# Side-chain chemistry at a nanobody interface with a hydrogenase maturation endopeptidase

A surface that mixes hydrocarbon with charge poses a double problem: a binder must cover the nonpolar groups while compensating the charged ones for any water it displaces. The site considered here, on a HyaD/HybD family hydrogenase maturation endopeptidase from Gammaproteobacteria, was of this kind, with leucines set among aspartates and arginines on helices. All structures and binding effects described below were predicted by computation, and none was measured.

Target sequence: MSARAKSIAVVGIGNSLLTDDGAGIHTLERFAEGNTNDDVFCLDGGTVGLALLDRLSDLGGLVALDAMKLGLRPGTVTVLEGEAMDVHLRNQHGSVHEVGLSDLMDALRLRDDLPEKRALIGIEPEDMDWGTQPTMAVTAALPEAAECAHELIRNWRAEPRTGASQ

Starting nanobody sequence: EVQLVESGGGLVQPGGSLTLSCAASGFTISDYVLAWYRQAPGKKRELVAGVFVSGSTHYMDSVKGRFTISRDNAKNSVYLQMNSLRAEDTAVYYCAAKLSGGSTYDYWGQGTLVTVSS

The two are predicted to dock like this:
């Protein structure tokens, strides 16, 4: 990973001991298996604390992976990019992790370290009780959620240089 | 009318302590990130400390261990306890409030002067 190029952080959030509460961690594991980019690093954020701030400085992009309770069918993957992520976290409709993530985002803003390229990718949970395995609905969604993260990063890295034919 | 009003500034000897207070009126601080900034003569305004909606805190390195920011949502106030004061802490201190998730500060106080001198 080049220290001079701005890295992209992919942060998994949650507690893998609480079934679907660990969806972000499990998604991170899937993402890491497919990551071939030296400038993209994976970070287990746990339940998200401000101790992460030093790990998240000078980024070119930030992808947060979490369980996201929106009242949809369990296993539904939702991607919130940029301002949509900001608005969602301000409204606090999701899991308890979203309070911690909101604080982390605000701390990054306070330090002028919040990257313009940012997204939250969430999986609708079914069960948050004790357990080390996600439910079948969330497990089935992990590949899709990981691919959403890969696609975002590809799109961010492919920022236009004029004239490219599709 | 929306206001942030700082108080508690003054002259203090090196090694001394002060408590700054900032009272908000016209809005409720519970959904706001609250911060203290300072500006020394001839210098840019700089962040000193922030306290977030959850109560978590962040400090600039030069004040860690000496300064403590806190909020009291019931009193609609934010505080800065400053211990082990040094000459380089001399500045006008400003309270600021930003709605969580916002990119710019919504409100600033008028400032309170802290002078650290023998």
């Amino acid at each position: 990973m080049s220290a001079r190029a701005k890295s992209i952080a992919v942060v998994g959030i949650g507690n893998s001991l609480l079934t679907d509460d660990g969806a972000g961690i499990h998604t991170l594991e899937r993402f890491a298996e497919g990551n071939t980019n030296d400038d993209v690093f994976c970070l287990d954020g746990g339940t998200v604390g401000l101790a992460l701030l030093d790990r998240l400085s000078d980024l070119g992009g930030l992808v947060a992976l979490d369980a996201m309770k929106l009242g949809l069918r369990p296993g539904t993957v939702t991607v919130l990019e940029g301002e949509a992520m900001d608005v969602h976290l301000r409204n606090q409709h999701g899991s308890v992790h979203e309070v911690g993530l909101s604080d982390l985002m605000d701390a990054l803003r306070l330090r002028d370290d919040l990257p313009e390229k940012r997204a939250l990718i969430g999986i609708e949970p079914e069960d948050m009780d004790w357990g080390t395995q996600p439910t079948m609905a969330v497990t089935a969604a992990l590949p899709e959620a990981a691919e959403c993260a890969h696609e975002l990063i590809r799109n961010w890295r492919a920022e236009p240089r004029t004239g490219a034919s599709q | 009318e929306v206001q942030l009003v700082e108080s508690g500034g003054g002259l203090v000897q090196p090694g001394g302590s002060l408590t700054l207070s900032c009272a908000a009126s016209g809005f409720t601080i519970s959904d706001y990130v609250l911060a203290w900034y300072r500006q020394a003569p001839g210098k840019k305004r700089e962040l000193v400390a922030g306290v977030f909606v959850s109560g978590s805190t962040h400090y600039m390195d030069s004040v860690k261990g000496r300064f403590t920011i806190s909020r009291d949502n019931a009193k609609n106030s934010v505080y800065l306890q400053m211990n082990s004061l040094r000459a380089e802490d001399t500045a006008v201190y400003y309270c600021a409030a930003k709605l969580s998730g916002g990119s710019t500060y919504d409100y600033w106080g008028q400032g309170t002067l802290v002078t650290v001198s023998s």

Residues were numbered sequentially along each chain, without an antibody numbering scheme. In the starting model, binder F52, in the second complementarity-determining region (CDR2), lay against target L50, D103, D106, A107 and L110. Binder V33 in CDR1 met target D106, framework L47 met target L110, and CDR3 reached target R90 and D106. Each mutant was made from the best design so far and compared with it.

## CDR2 and the tip of CDR3

The S54N change replaced a CDR2 serine that formed a hydrogen bond with target D103. Following this change, the complex showed impaired predicted binding. The mutant could not be placed reliably on the target, so its contacts were unknown, although the longer amide may have fitted poorly where a short hydroxyl had sufficed.

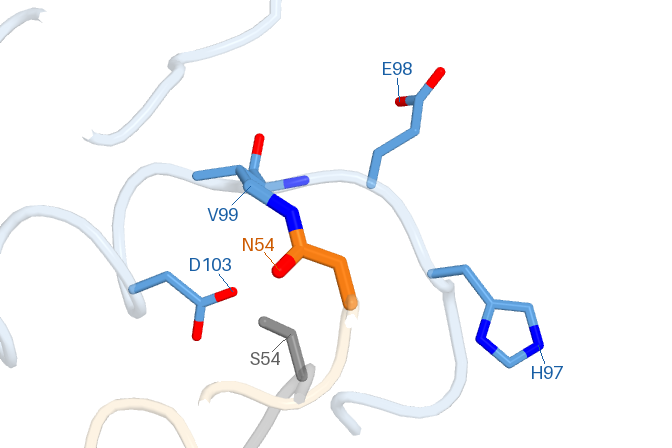
Binder S54N near target H97, E98, V99 and D103, with the old side chain in gray, the new in orange and target residues in blue. Each close-up shows one of several predicted models, with close polar atoms joined by dashes; only those that persist from model to model count as bonds in the text.

G102A was examined next, at a CDR3 glycine that only grazed target R90 and R109. Computed binding was essentially unaffected, and glycine was retained. Alanine made the same marginal contacts, while binder G101 gained a backbone hydrogen bond to target R109. There appeared to be room for a methyl group, but little for it to do.

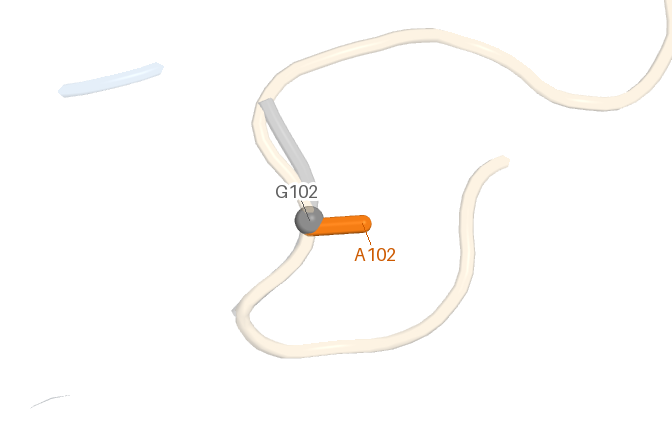
Binder G102A, with no target residue near enough to be drawn.

Binder V53 in CDR2 made only slight contact with target D103. For V53T, the prediction was that binding deteriorated. No dependable model of the complex emerged. Since threonine resembles valine in shape, the cost perhaps came from exchanging a methyl group for a polar hydroxyl.

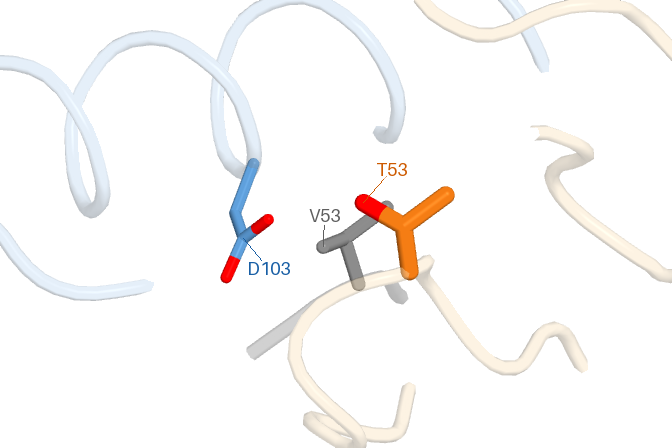
Binder V53T beside target D103.

The S56V change altered a CDR2 serine that rested against target L50. After this substitution, modelled binding was impaired. The binding geometry became uncertain; the branched side chain may have been too bulky, despite having a leucine nearby.

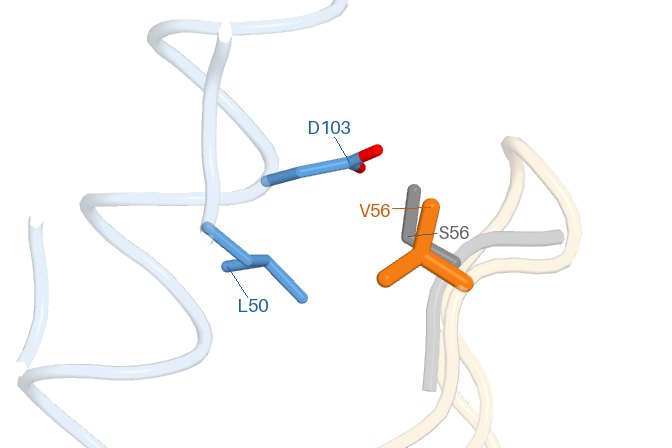
Binder S56V with target L50 and D103.

In CDR3, S100Q was examined at a serine that hydrogen-bonded to target D106. Predicted binding was diminished by it. The new contacts could not be assigned, but glutamine carries its polar group farther from the backbone and plausibly overreached the aspartate.

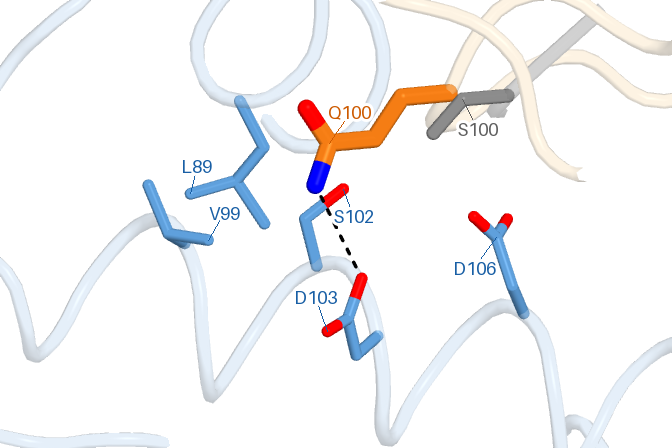
Binder S100Q with target L89, V99, S102, D103 and D106.

S56D put a carboxylate in place of the binder serine adjoining target L50. The computed result was a deterioration in binding, again without a trustworthy structure. Repulsion from target D103 may have contributed, although the losses with both valine and aspartate suggested a more general preference for a small, neutral hydroxyl.

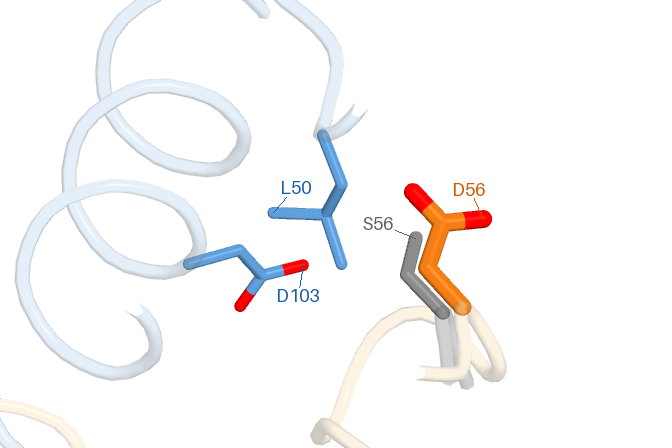
Binder S56D with target L50 and D103.

Binder H58, also in CDR2, lay against target L53 and R111. Following H58Y, the complex showed improved predicted binding, and this mutant replaced the starting sequence as the best design so far. Tyrosine kept the same two partners. Its larger ring probably covered the leucine and the arginine side chain more fully, though the contacts alone did not establish this.

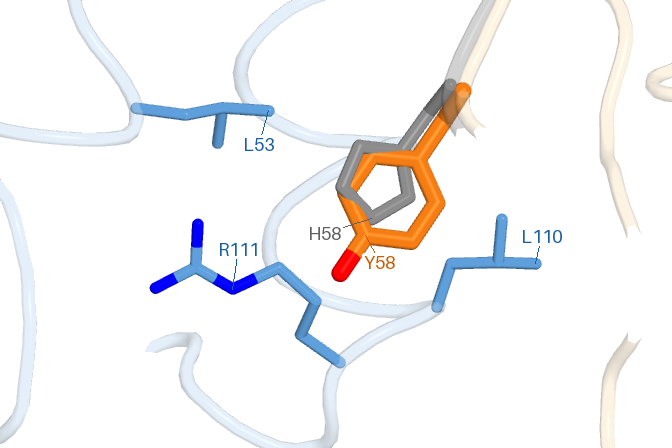
Binder H58Y with target L53, L110 and R111.

## The loops facing the target's aspartates and arginines

G101E was examined at a CDR3 glycine whose backbone hydrogen-bonded to target D106. Computed binding was greatly diminished, and the mutant had no reliable orientation on the target. A side chain here may have crowded the close approach of the backbone, while also bringing negative charge toward an aspartate.

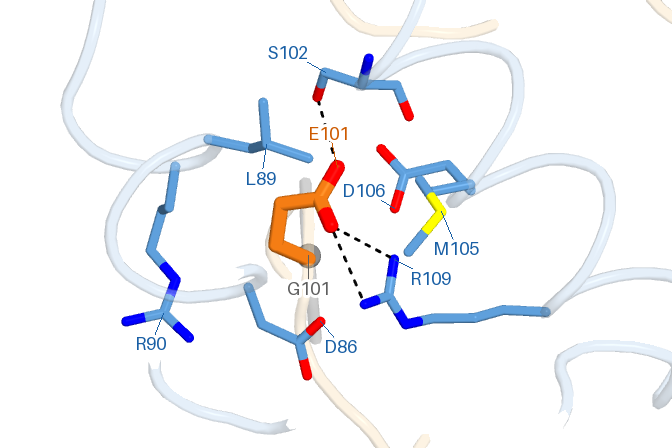
Binder G101E amid target residues including D86, R90, D106 and R109.

Binder K98 in CDR3 scarcely reached target R109. For K98L, the prediction was that binding improved, and the change was carried forward with H58Y. Leucine settled against both R109 and L110 of the target. It probably supplied a nonpolar partner for the target leucine and the arginine's hydrocarbon stem, and removing a positive charge near that arginine may also have helped.

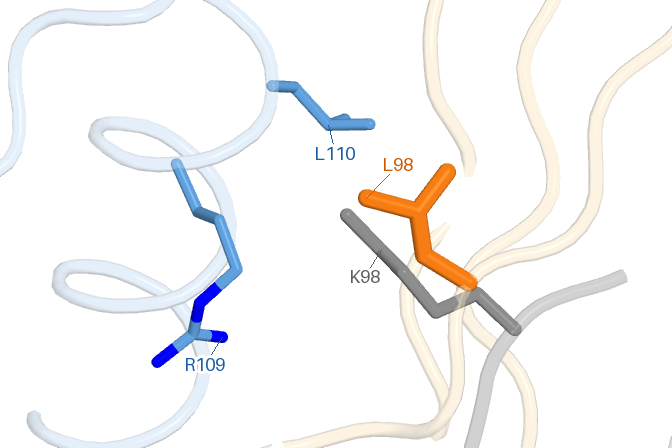
Binder K98L with target R109 and L110.

S54H returned to the CDR2 serine that hydrogen-bonded to target D103. With histidine in place, the complex showed impaired modelled binding. Histidine contacted target V99 and D103, bonding to the latter through both side chain and backbone. However, binder G101 lost a backbone hydrogen bond to target R90 that was present in the best design so far. Together with S54N, this suggested that larger residues at this position disturbed the seating of the binder.

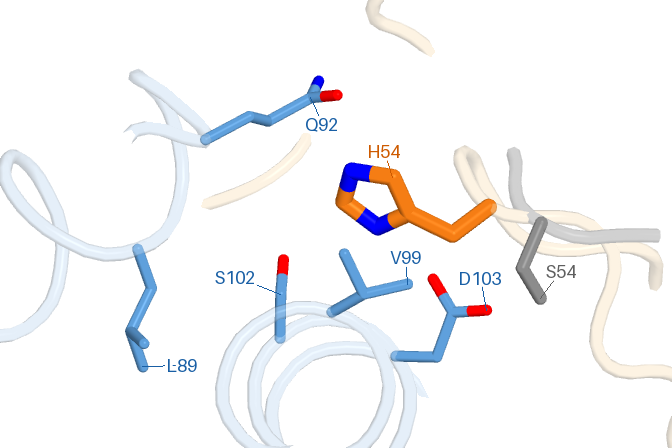
Binder S54H with target L89, Q92, V99, S102 and D103.

G101Y was then examined, replacing the binder glycine whose backbone now bonded to both R90 and D106 of the target. Predicted binding fell sharply. Tyrosine leaned on R90, but both hydrogen bonds disappeared, as might happen if the ring held the loop away from the surface.

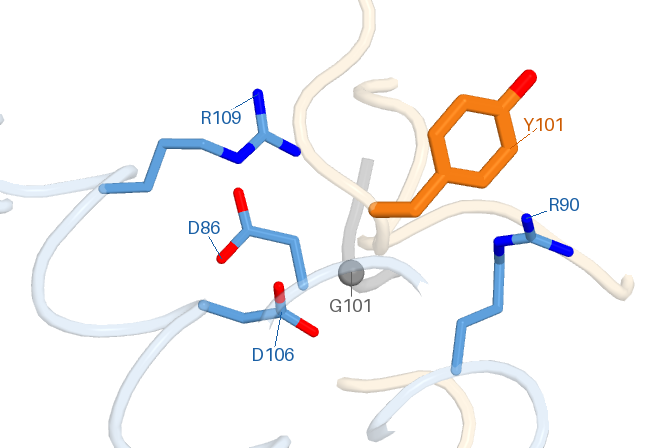
Binder G101Y with target D86, R90, D106 and R109.

G101E was made again, this time alongside binder L98, where the glycine held those same two backbone bonds. Computed binding deteriorated, though less steeply than in the earlier comparison. Glutamate preserved both bonds and touched target D86, L89, R90 and S102, but its charge sat close to target D106. Repulsion probably outweighed the added contact, and glycine seemed to suit this confined, charged location better than either replacement.

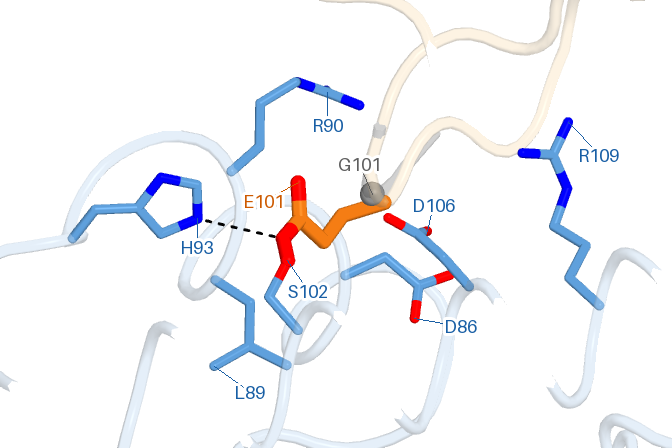
Binder G101E with target residues including D86, L89, R90, S102 and D106.

## CDR1 and CDR3 around target R109 and L110

Binder Y105 in CDR3 had no persistent contact with the target. Following Y105I, the complex showed improved predicted binding, and the change joined H58Y and K98L in the best design so far. Isoleucine only brushed target L110, too little to explain the gain. An indirect effect on the shape of the loop was possible.

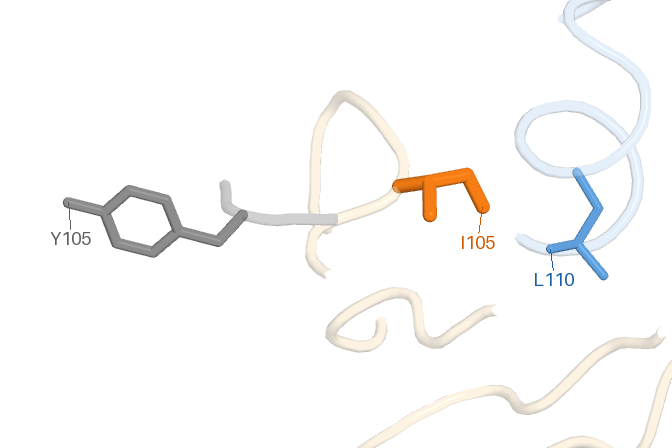
Binder Y105I near target L110, with the previous binder superimposed on the new pose.

G102S was examined at a binder glycine that by then formed a backbone hydrogen bond with target R109. Modelled binding was about the same, and the change was not kept. Serine preserved the bond. As with alanine, a small side chain seemed to be tolerated without contributing.

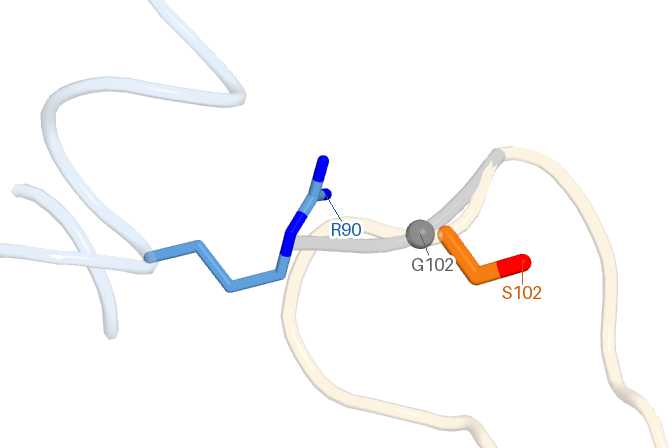
Binder G102S near target R90.

In CDR1, binder V33 sat against target D106 and L110. For V33L, the prediction was that binding deteriorated severely. Leucine kept both partners, but binder L98 lost its contact with target R109, while binder Y58 regained one with target R111 that had since lapsed. These shifts suggested that a longer, differently branched residue in a tight space displaced other parts of the interface.

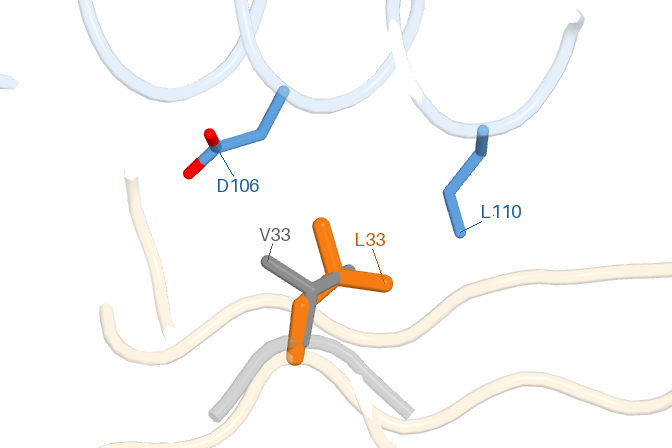
Binder V33L with target D106 and L110.

L98D replaced the binder leucine that rested on target R109 and L110. Following this change, computed binding was greatly impaired. Aspartate formed salt bridges with target R90 and R109 but lay near target D106, which lost its hydrogen bonds to binder S100 and G101. Binder Y58 gained packing and a hydrogen bond with target R111, and binder I105 engaged target L110 more fully. These additions apparently could not repay the loss of the leucine's nonpolar contact and the disruption around D106.

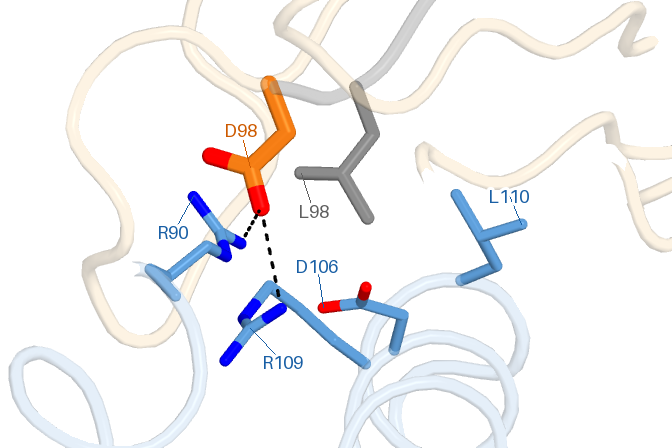
Binder L98D with target R90, D106, R109 and L110.

S103G was examined at a CDR3 serine with no stable partner on the target. Predicted binding was essentially unaffected, so serine was retained. Glycine made only a glancing contact with target R109, consistent with a position at the margin of the interface.

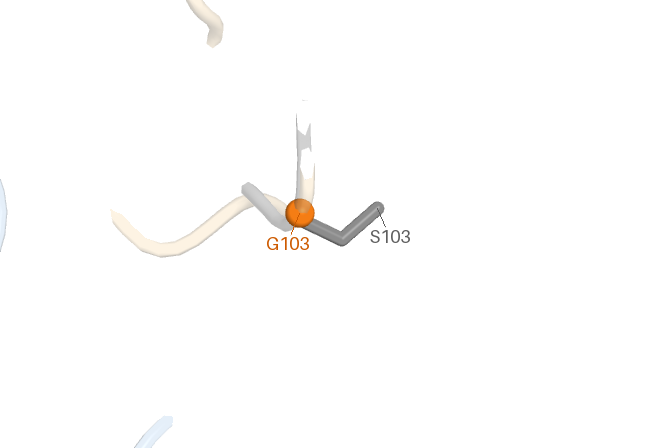
Binder S103G, with no target residue within drawing range.

## The assembled interface

The best design overall carried H58Y, K98L and Y105I. It was predicted to bind far better than the starting nanobody, although confidence in its modelled interface was only moderate.

Final nanobody sequence: EVQLVESGGGLVQPGGSLTLSCAASGFTISDYVLAWYRQAPGKKRELVAGVFVSGSTYYMDSVKGRFTISRDNAKNSVYLQMNSLRAEDTAVYYCAALLSGGSTIDYWGQGTLVTVSS

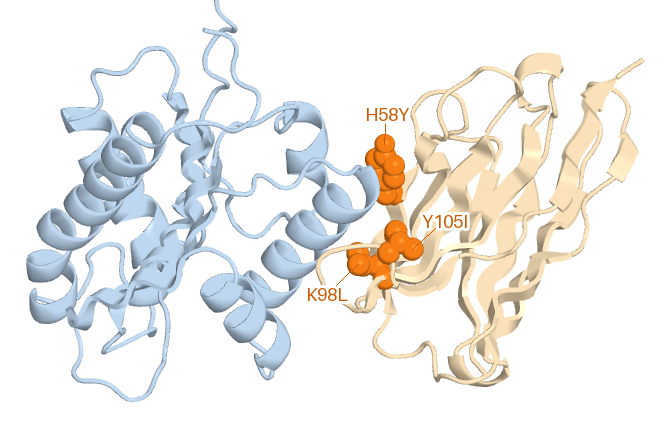
The whole final complex, with the target in pale blue, the binder in pale orange and the side chains that differ from the start as orange spheres.

The predictions favored nonpolar cover for the target's leucines. Binder V33, A35, L47, F52 and L98 gathered around target L110, whose backbone hydrogen-bonded to binder Y37; of these, only positions 33 and 98 were varied. Valine was preferred to leucine at binder position 33, and leucine to either charged residue at 98. Tyrosine was favored at 58, against target L53, and isoleucine at 105, for reasons that remained unclear.

Opposite the target's charges, the predictions favored small, neutral residues. Binder S54 and S56 hydrogen-bonded to target D103, binder S100 to target D106, and the backbone of binder G101 to target R90 and D106. Binder positions 102 and 103 tolerated the small substitutions tried. The changes to avoid were added bulk at binder positions 33, 54, 56, 100 and 101, a hydroxyl at 53, and carboxylates near the target's aspartates, even where they offered salt bridges to neighboring arginines.